An arginine on a helix near the N-terminus stood out at this site on an archaeal sulfopyruvate decarboxylase, the target for a 120-residue nanobody. All structures and outcomes described here were computed predictions, untested by experiment.

Target sequence: MKRVDILRVVLRVAVETKGFIISNIGFTSRELYHIGDRDANFYMLGSMGMCGSIALGLAVSLPAKKIIAIEGDGSILMNLGSLATAANIAPANLTILIVDNEAHSSTGFQPTFTAGVTDLAAVAEGAGIKDVATVHDVNELESKLSDALRSDNLTLIVAKSEKSWEDVPVIDLDPVKIKNRFISALRADSEE

Starting nanobody: QVQLQESGGGLVQAGGSLRLSCAASGSISIVYEMGWYRQAPGKQRELLASITYYGTLYYADSVKDRFTISRDNAKNTVYLQINSLKPEDTAVYYCNSLVLYPSGTAAAYWGQGTQVTVSS

Predicted structure:
Amino acid sequence: MKRVDILRVVLRVAVETKGFIISNIGFTSRELYHIGDRDANFYMLGSMGMCGSIALGLAVSLPAKKIIAIEGDGSILMNLGSLATAANIAPANLTILIVDNEAHSSTGFQPTFTAGVTDLAAVAEGAGIKDVATVHDVNELESKLSDALRSDNLTLIVAKSEKSWEDVPVIDLDPVKIKNRFISALRADSEE
Amino acid sequence: QVQLQESGGGLVQAGGSLRLSCAASGSISIVYEMGWYRQAPGKQRELLASITYYGTLYYADSVKDRFTISRDNAKNTVYLQINSLKPEDTAVYYCNSLVLYPSGTAAAYWGQGTQVTVSS
């Protein structure tokens, strides 16, 4: 799969389920912004490896909201301990999506360990996450992601991606604006 | 609110072709993406093709050589040309749209579906 097609599926399912997206730093966030920006998209602009931890905190704090974390394989490898934390808390409203292209596309040509021997789905299962899947096409992804967002289970999905990226500009939104609109979107759904 | 109306389904012999149409009407802002799905009885819904506001295309591998999606922006209509039809293409075909509003909100809409039946 191309990362852009993965992100199009994530956006469509999030819109259908009223899900909130926390998106990893770099090309993942830049591509998602270009694909379809909305107030319920939160783009990480710093701190690689923190996307899942922020999403976990939101899922715990807001159990009625559906939270989707989009991680890169490089980012999750920098904080594998976060998988054990997620597994032990097991928030029913969190879905973790790992875009695994075996490279750090935001930093250019550096391979990740998933180009070697590391299997992130097996690591997640070993950390205690009970609902784990690897998907290789857009229809598998859409089916699994839709089921996850309609279920009451912590789910982790590894989406195998081609080593590719879109030539998209850097996000030109103020980070404070991104935060404020995201918080407002979280509150607006509650007050409806 | 956006309403989607599919047409162009029917009965066709194997090797035949159909052109499906989906007209969008109502309160339309940015229709970011329009696409076609199908669902056979007892099967999961399958994304076949989609087209974004910017003209970015997607085709499922199962259909990429036989199906062509296109859009007429003046009519707010998306088309699916389905060629070299096989009995396994028999399904209800659904139109979908993803709309992004200036308010920062978004919504997805579905048509009622149109039946395609391919006889051997």

That arginine, Arg8, and the nearby Arg12 formed salt bridges with binder Glu33 in CDR1, the first antigen-binding loop. The binder's CDR2 reached target Asp5, Arg8 and Val138, while CDR3 lay across Leu11, Val15 and Glu16 and met the loop from Gly36 to Asp39. The nanobody's framework added hydrogen bonds. Each variant was compared with the best design so far, called the baseline.

The first variant changed binder Tyr32 to Leu. The tyrosine had rested on target Ile35 and hydrogen-bonded to its backbone. With this swap, the modelled complex seemed more tightly bound, and it became the baseline. Leu32 lay against target Gly36, which binder Leu100 released. Binder Tyr54 met target His34, and the backbones of binder Ser50 and Leu57 bonded to Arg8, suggesting that a smaller side chain let CDR2 settle closer.

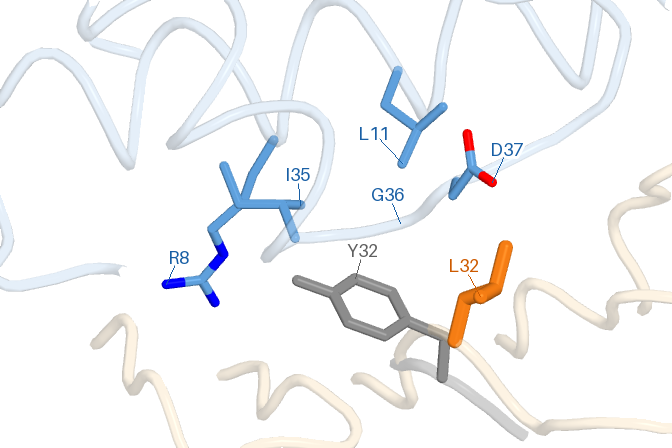
Binder Tyr32 (gray) to Leu (orange) is shown with target Arg8, Leu11, Ile35, Gly36 and Asp37 (blue). In every panel, a dashed line is a polar contact in that particular model; a bond that most other predictions lack is treated as absent in the text.

Next came Tyr54 to Phe and Tyr58 to Phe, removing hydroxyls from rings that touched target His34 and the Asp5/Val138 patch, respectively. Built into the baseline, the pair loosened predicted binding and was dropped. Both rings kept their partners, but binder Leu57 lost its backbone bond to Arg8. Neither swap could be blamed individually.

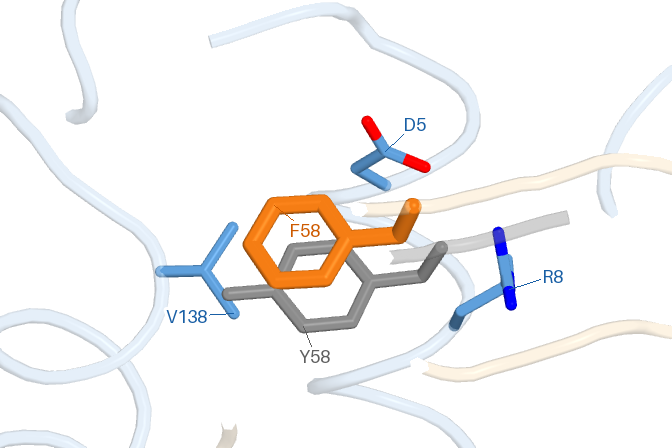
Tyr58 to Phe is shown with target Asp5, Arg8 and Val138.

Glu33 to Thr replaced a salt-bridge partner of target Arg8, while Ile51 to Leu altered a CDR2 residue that only grazed it. Predicted binding worsened sharply, and the baseline stood. No reliable pose emerged. Losing the negative charge beside the arginines was a plausible cause, though the second swap may have contributed.

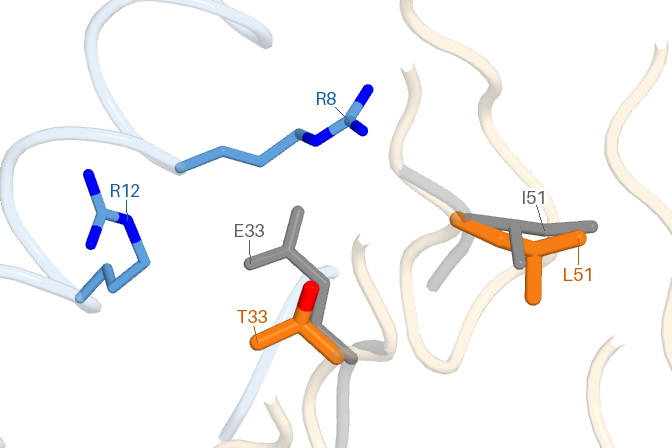
Glu33 to Thr and Ile51 to Leu are overlaid on the earlier pose, beside target Arg8 and Arg12.

Tyr58 to Glu, made alone, replaced the ring lying on target Asp5 and Val138. With it, the modelled complex seemed far more loosely bound, and the swap was discarded. The nanobody could not be placed with confidence. Glutamate probably offered too little nonpolar surface to Val138 and repelled Asp5.

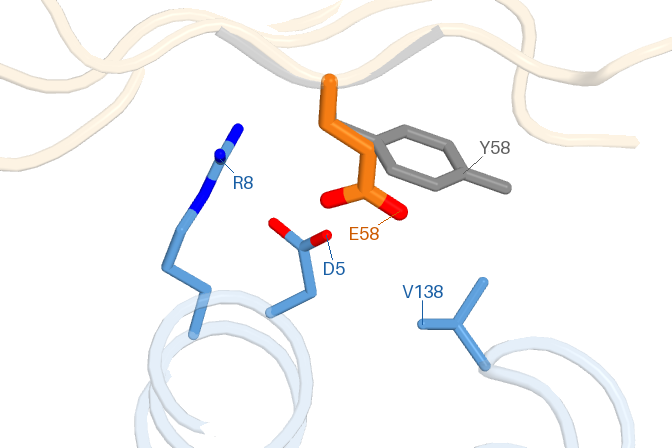
Tyr58 to Glu is overlaid on the earlier pose, beside target Asp5, Arg8 and Val138.

Another variant combined Tyr54 to Asn, opposite target His34, with Ala106 to Gln, where a CDR3 methyl group nestled against target Val15 and Arg38. These swaps greatly loosened predicted binding and were rejected. Without a trustworthy pose, the reason stayed open: a useful ring may have been lost, or glutamine may have crowded a small space.

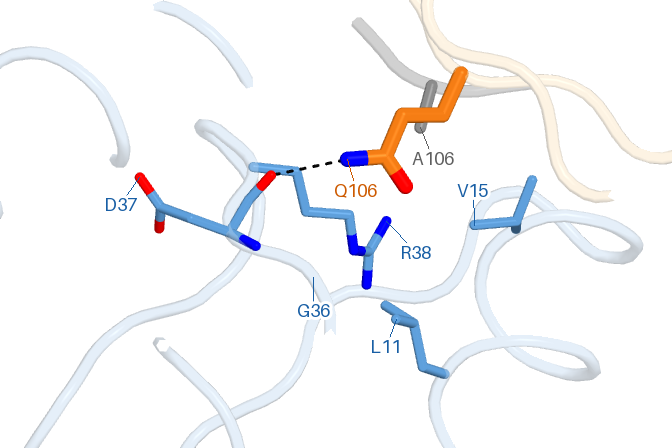
Ala106 to Gln is shown with target Leu11, Val15, Gly36, Asp37 and Arg38.

Leu57 to Ala trimmed a CDR2 residue whose backbone bonded to target Arg8. Predicted binding held, so the baseline was retained. Ala57 only brushed the arginine and binder Ser50 lost its bonds to it, while binder Glu33 gained packing there. The leucine side chain apparently contributed little.

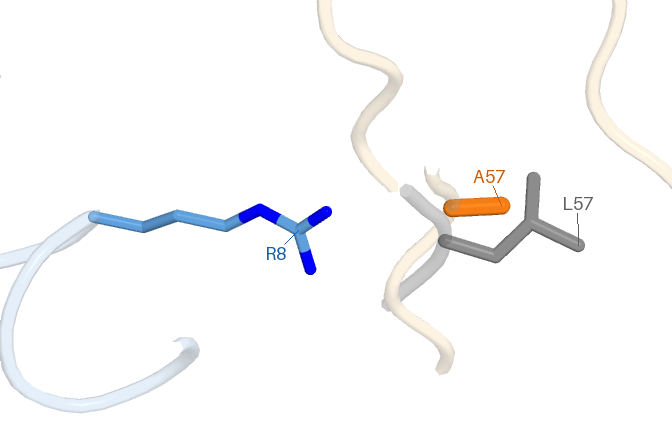
Leu57 to Ala is shown with target Arg8.

Leu57 to Glu revisited that neighbor of Arg8, together with Ala106 to Leu against target Val15 and Arg38. The computed complex seemed much more loosely bound, and neither swap was kept. Its arrangement was uncertain. Both polar and nonpolar enlargements of Ala106 had now accompanied large losses, which suggested crowding, although neither was tested alone.

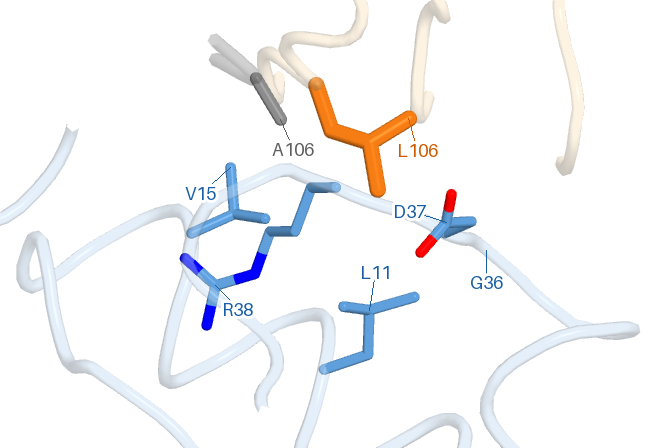
Ala106 to Leu is shown with target Leu11, Val15, Gly36, Asp37 and Arg38.

Leu32 to Gln changed the residue lying on target Gly36, and Leu57 to Ile changed one bonded through its backbone to Arg8. Introduced into the baseline, they tightened predicted binding and were carried forward. Gln32 touched target Ile35 and hydrogen-bonded to its backbone, whereas Ile57 merely skimmed Arg8. Binder Leu100 shifted from target Arg38 to Gly36. An amide suits exposed backbone, which may have helped, but the gain belonged to the pair.

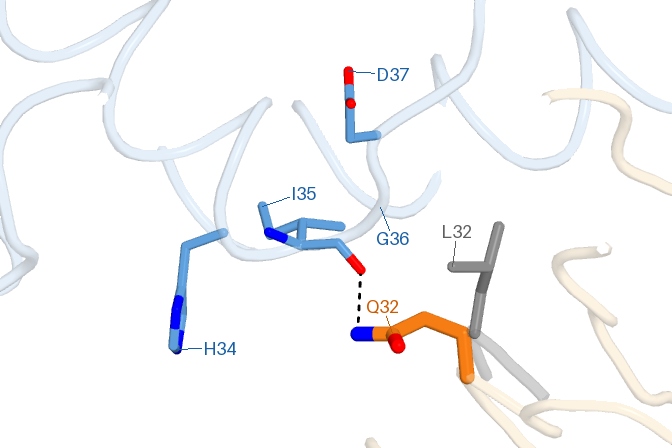
Leu32 to Gln is shown with target His34, Ile35, Gly36 and Asp37.

In CDR2, Thr56 to Leu replaced a residue scarcely reaching target Arg8, and Tyr58 to Phe altered the ring on Asp5 and Val138. Predicted binding improved, and both entered the baseline. Phe58 kept the same partners, while Leu56 pressed against target Val4 and Arg8 and made a backbone hydrogen bond to the arginine. Added nonpolar contact along this helix was a likely explanation, though the swaps were not separated.

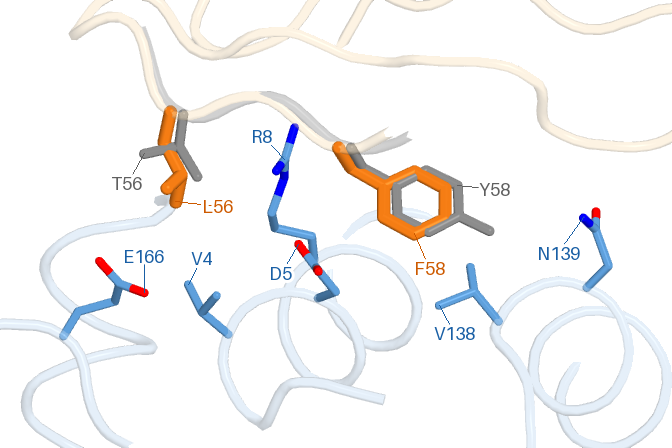
Thr56 to Leu and Tyr58 to Phe are shown with target Val4, Asp5, Arg8, Val138, Asn139 and Glu166.

In CDR3, Leu100 to Thr and Ala108 to Val changed residues touching target Gly36 and Glu16, respectively. With both, the modelled complex seemed more tightly bound and became the baseline. Val108 spanned target Arg12, Val15 and Glu16, while Thr100 just grazed Asp37. Binder Gln32 traded its Ile35 hydrogen bond for contact with Gly36, and binder Glu33 and Thr52 closed against Arg8. Valine's extra methyl groups may have filled space along the helix, though their share of the gain was unknown.

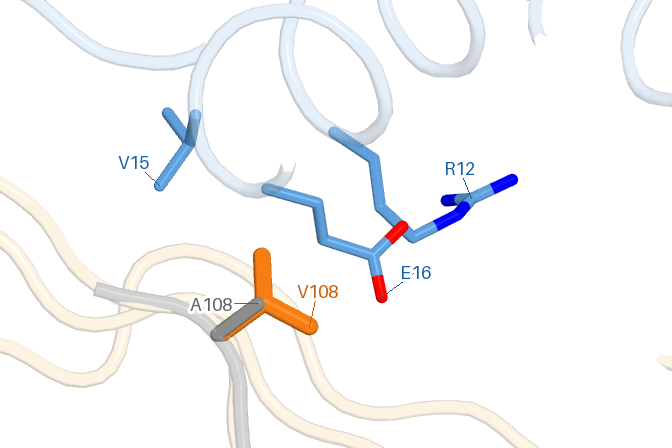
Ala108 to Val is shown with target Arg12, Val15 and Glu16.

Glu33 to Asp shortened the acid bridging target Arg8 and Arg12, while Phe58 to Tyr restored the hydroxyl near Asp5 and Val138. These swaps preserved predicted binding, leaving the baseline in place. Both salt bridges and the ring's contacts survived. Binder Asn96 gained a bond to Arg12, while binder Thr52 and Leu98 lost packing on the arginines. Charge seemed to matter more than length at position 33.

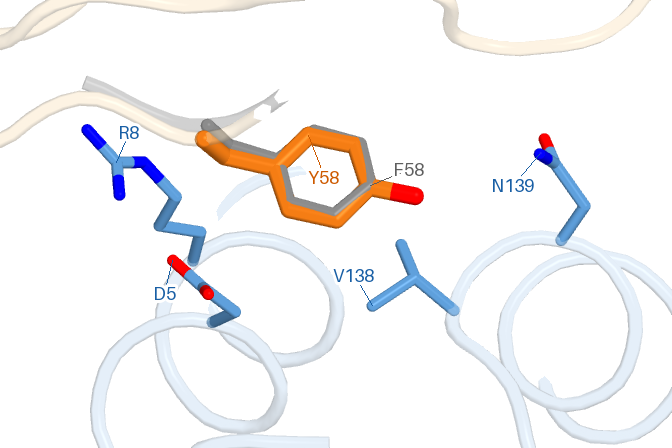
Phe58 to Tyr is shown with target Asp5, Arg8, Val138 and Asn139.

Gln32 to Gly removed the side chain on target Gly36, alongside Ile57 to Leu at the fringe of Arg8. Computed binding worsened, and the pair was set aside. Gly32 made no lasting contact, Leu57 remained marginal, and binder Ser50, Thr52 and Leu98 each lost an interaction with the arginines. Glycine's flexibility and missing side chain may have unsettled the neighboring loops.

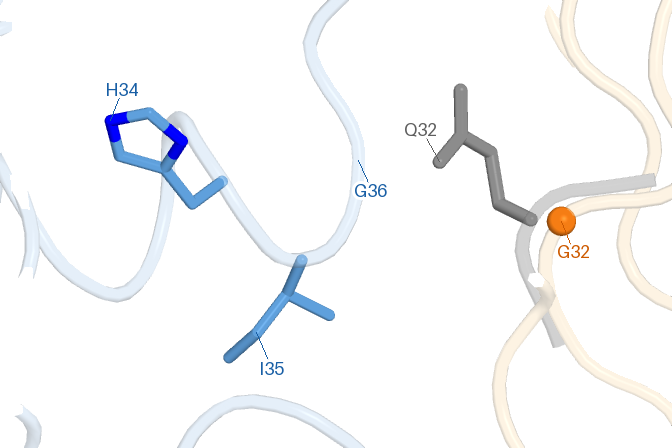
Gln32 to Gly is shown with target His34, Ile35 and Gly36.

Ser103 to Tyr and Thr105 to Pro flanked binder Gly104 in CDR3. The serine had lightly touched target Asp39, and the threonine had no consistent partner. The modelled complex seemed more loosely bound, so the baseline stayed. Neither new residue engaged the target steadily, Gly104 lost its backbone bond to Asp39, and binder Leu56 left target Glu166. The swaps probably reshaped the turn, as proline's restricted backbone can do.

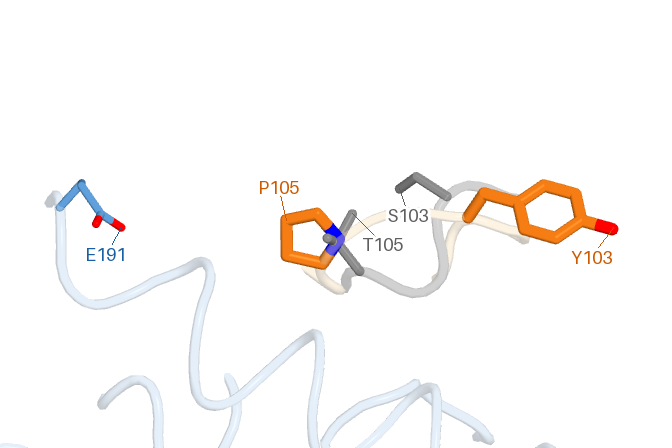
Ser103 to Tyr and Thr105 to Pro are shown with target Glu191.

Gln32 to Trp enlarged the residue on target Gly36, and Ala107 to Asp charged one that barely reached Val15. Placed in the baseline, they greatly loosened predicted binding and were not adopted. Trp32 touched target Gly36 and Asp37, and both it and binder Thr100 bonded to the Asp37 backbone. However, framework Tyr37 lost its hold on target Glu142, as did framework Leu47 on Asn139. The bulky ring may have tilted the nanobody, or aspartate may have been costly beside nonpolar Val15.

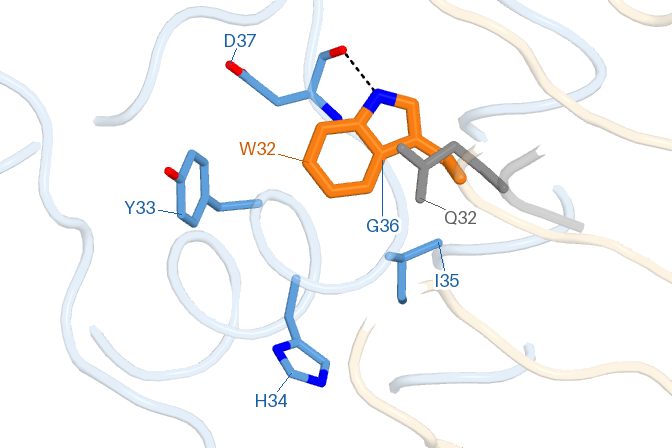
Gln32 to Trp is shown with target Tyr33, His34, Ile35, Gly36 and Asp37.

Ser29 to Phe changed a CDR1 residue with no regular contact, alongside Phe58 to Tyr over target Asp5 and Val138. Predicted binding held, and the baseline was unchanged. Phe29 found no stable partner and Tyr58 kept the ring's contacts, again suggesting that this hydroxyl mattered little.

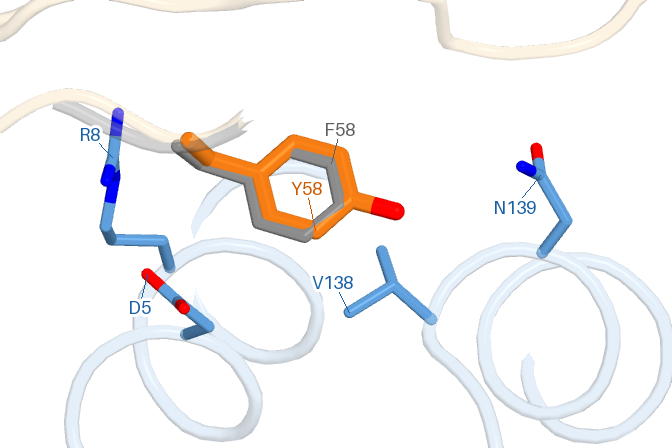
Phe58 to Tyr is shown beside target Asp5, Arg8, Val138 and Asn139.

The best design overall carried Tyr32 to Gln, Thr56 to Leu, Leu57 to Ile, Tyr58 to Phe, Leu100 to Thr and Ala108 to Val. It was predicted to bind far better than the starting nanobody, with a confidently modelled interface.

Final nanobody: QVQLQESGGGLVQAGGSLRLSCAASGSISIVQEMGWYRQAPGKQRELLASITYYGLIFYADSVKDRFTISRDNAKNTVYLQINSLKPEDTAVYYCNSLVTYPSGTAAVYWGQGTQVTVSS

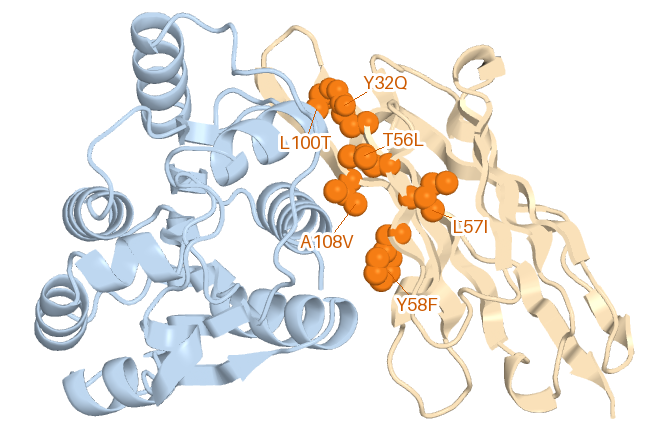
The final complex is shown with the target pale blue, the binder pale orange and the changed side chains as orange spheres.

The predictions favored a binder that surrounded target Arg8 and Arg12, with an acid, Glu or Asp, at position 33 and hydrogen bonds from CDR2. They favored an aromatic ring at binder position 58 over target Asp5 and Val138, and a medium-sized side chain at 32 beside the Gly36 loop. Paired swaps supported, less directly, Tyr at 54, nonpolar Leu at 56 and Val at 108, and a small Ala at 106. The best model also kept the Gly104 backbone bond and the framework bonds from Tyr37, Leu47 and Trp110 to target Glu142, Asn139 and Glu16, respectively. The clearest thing to avoid was glutamate at 58. Variants also fared poorly when they included a neutral residue at 33, more bulk at 106, Gly or Trp at 32, an acid at 57 or 107, or an altered turn around Gly104.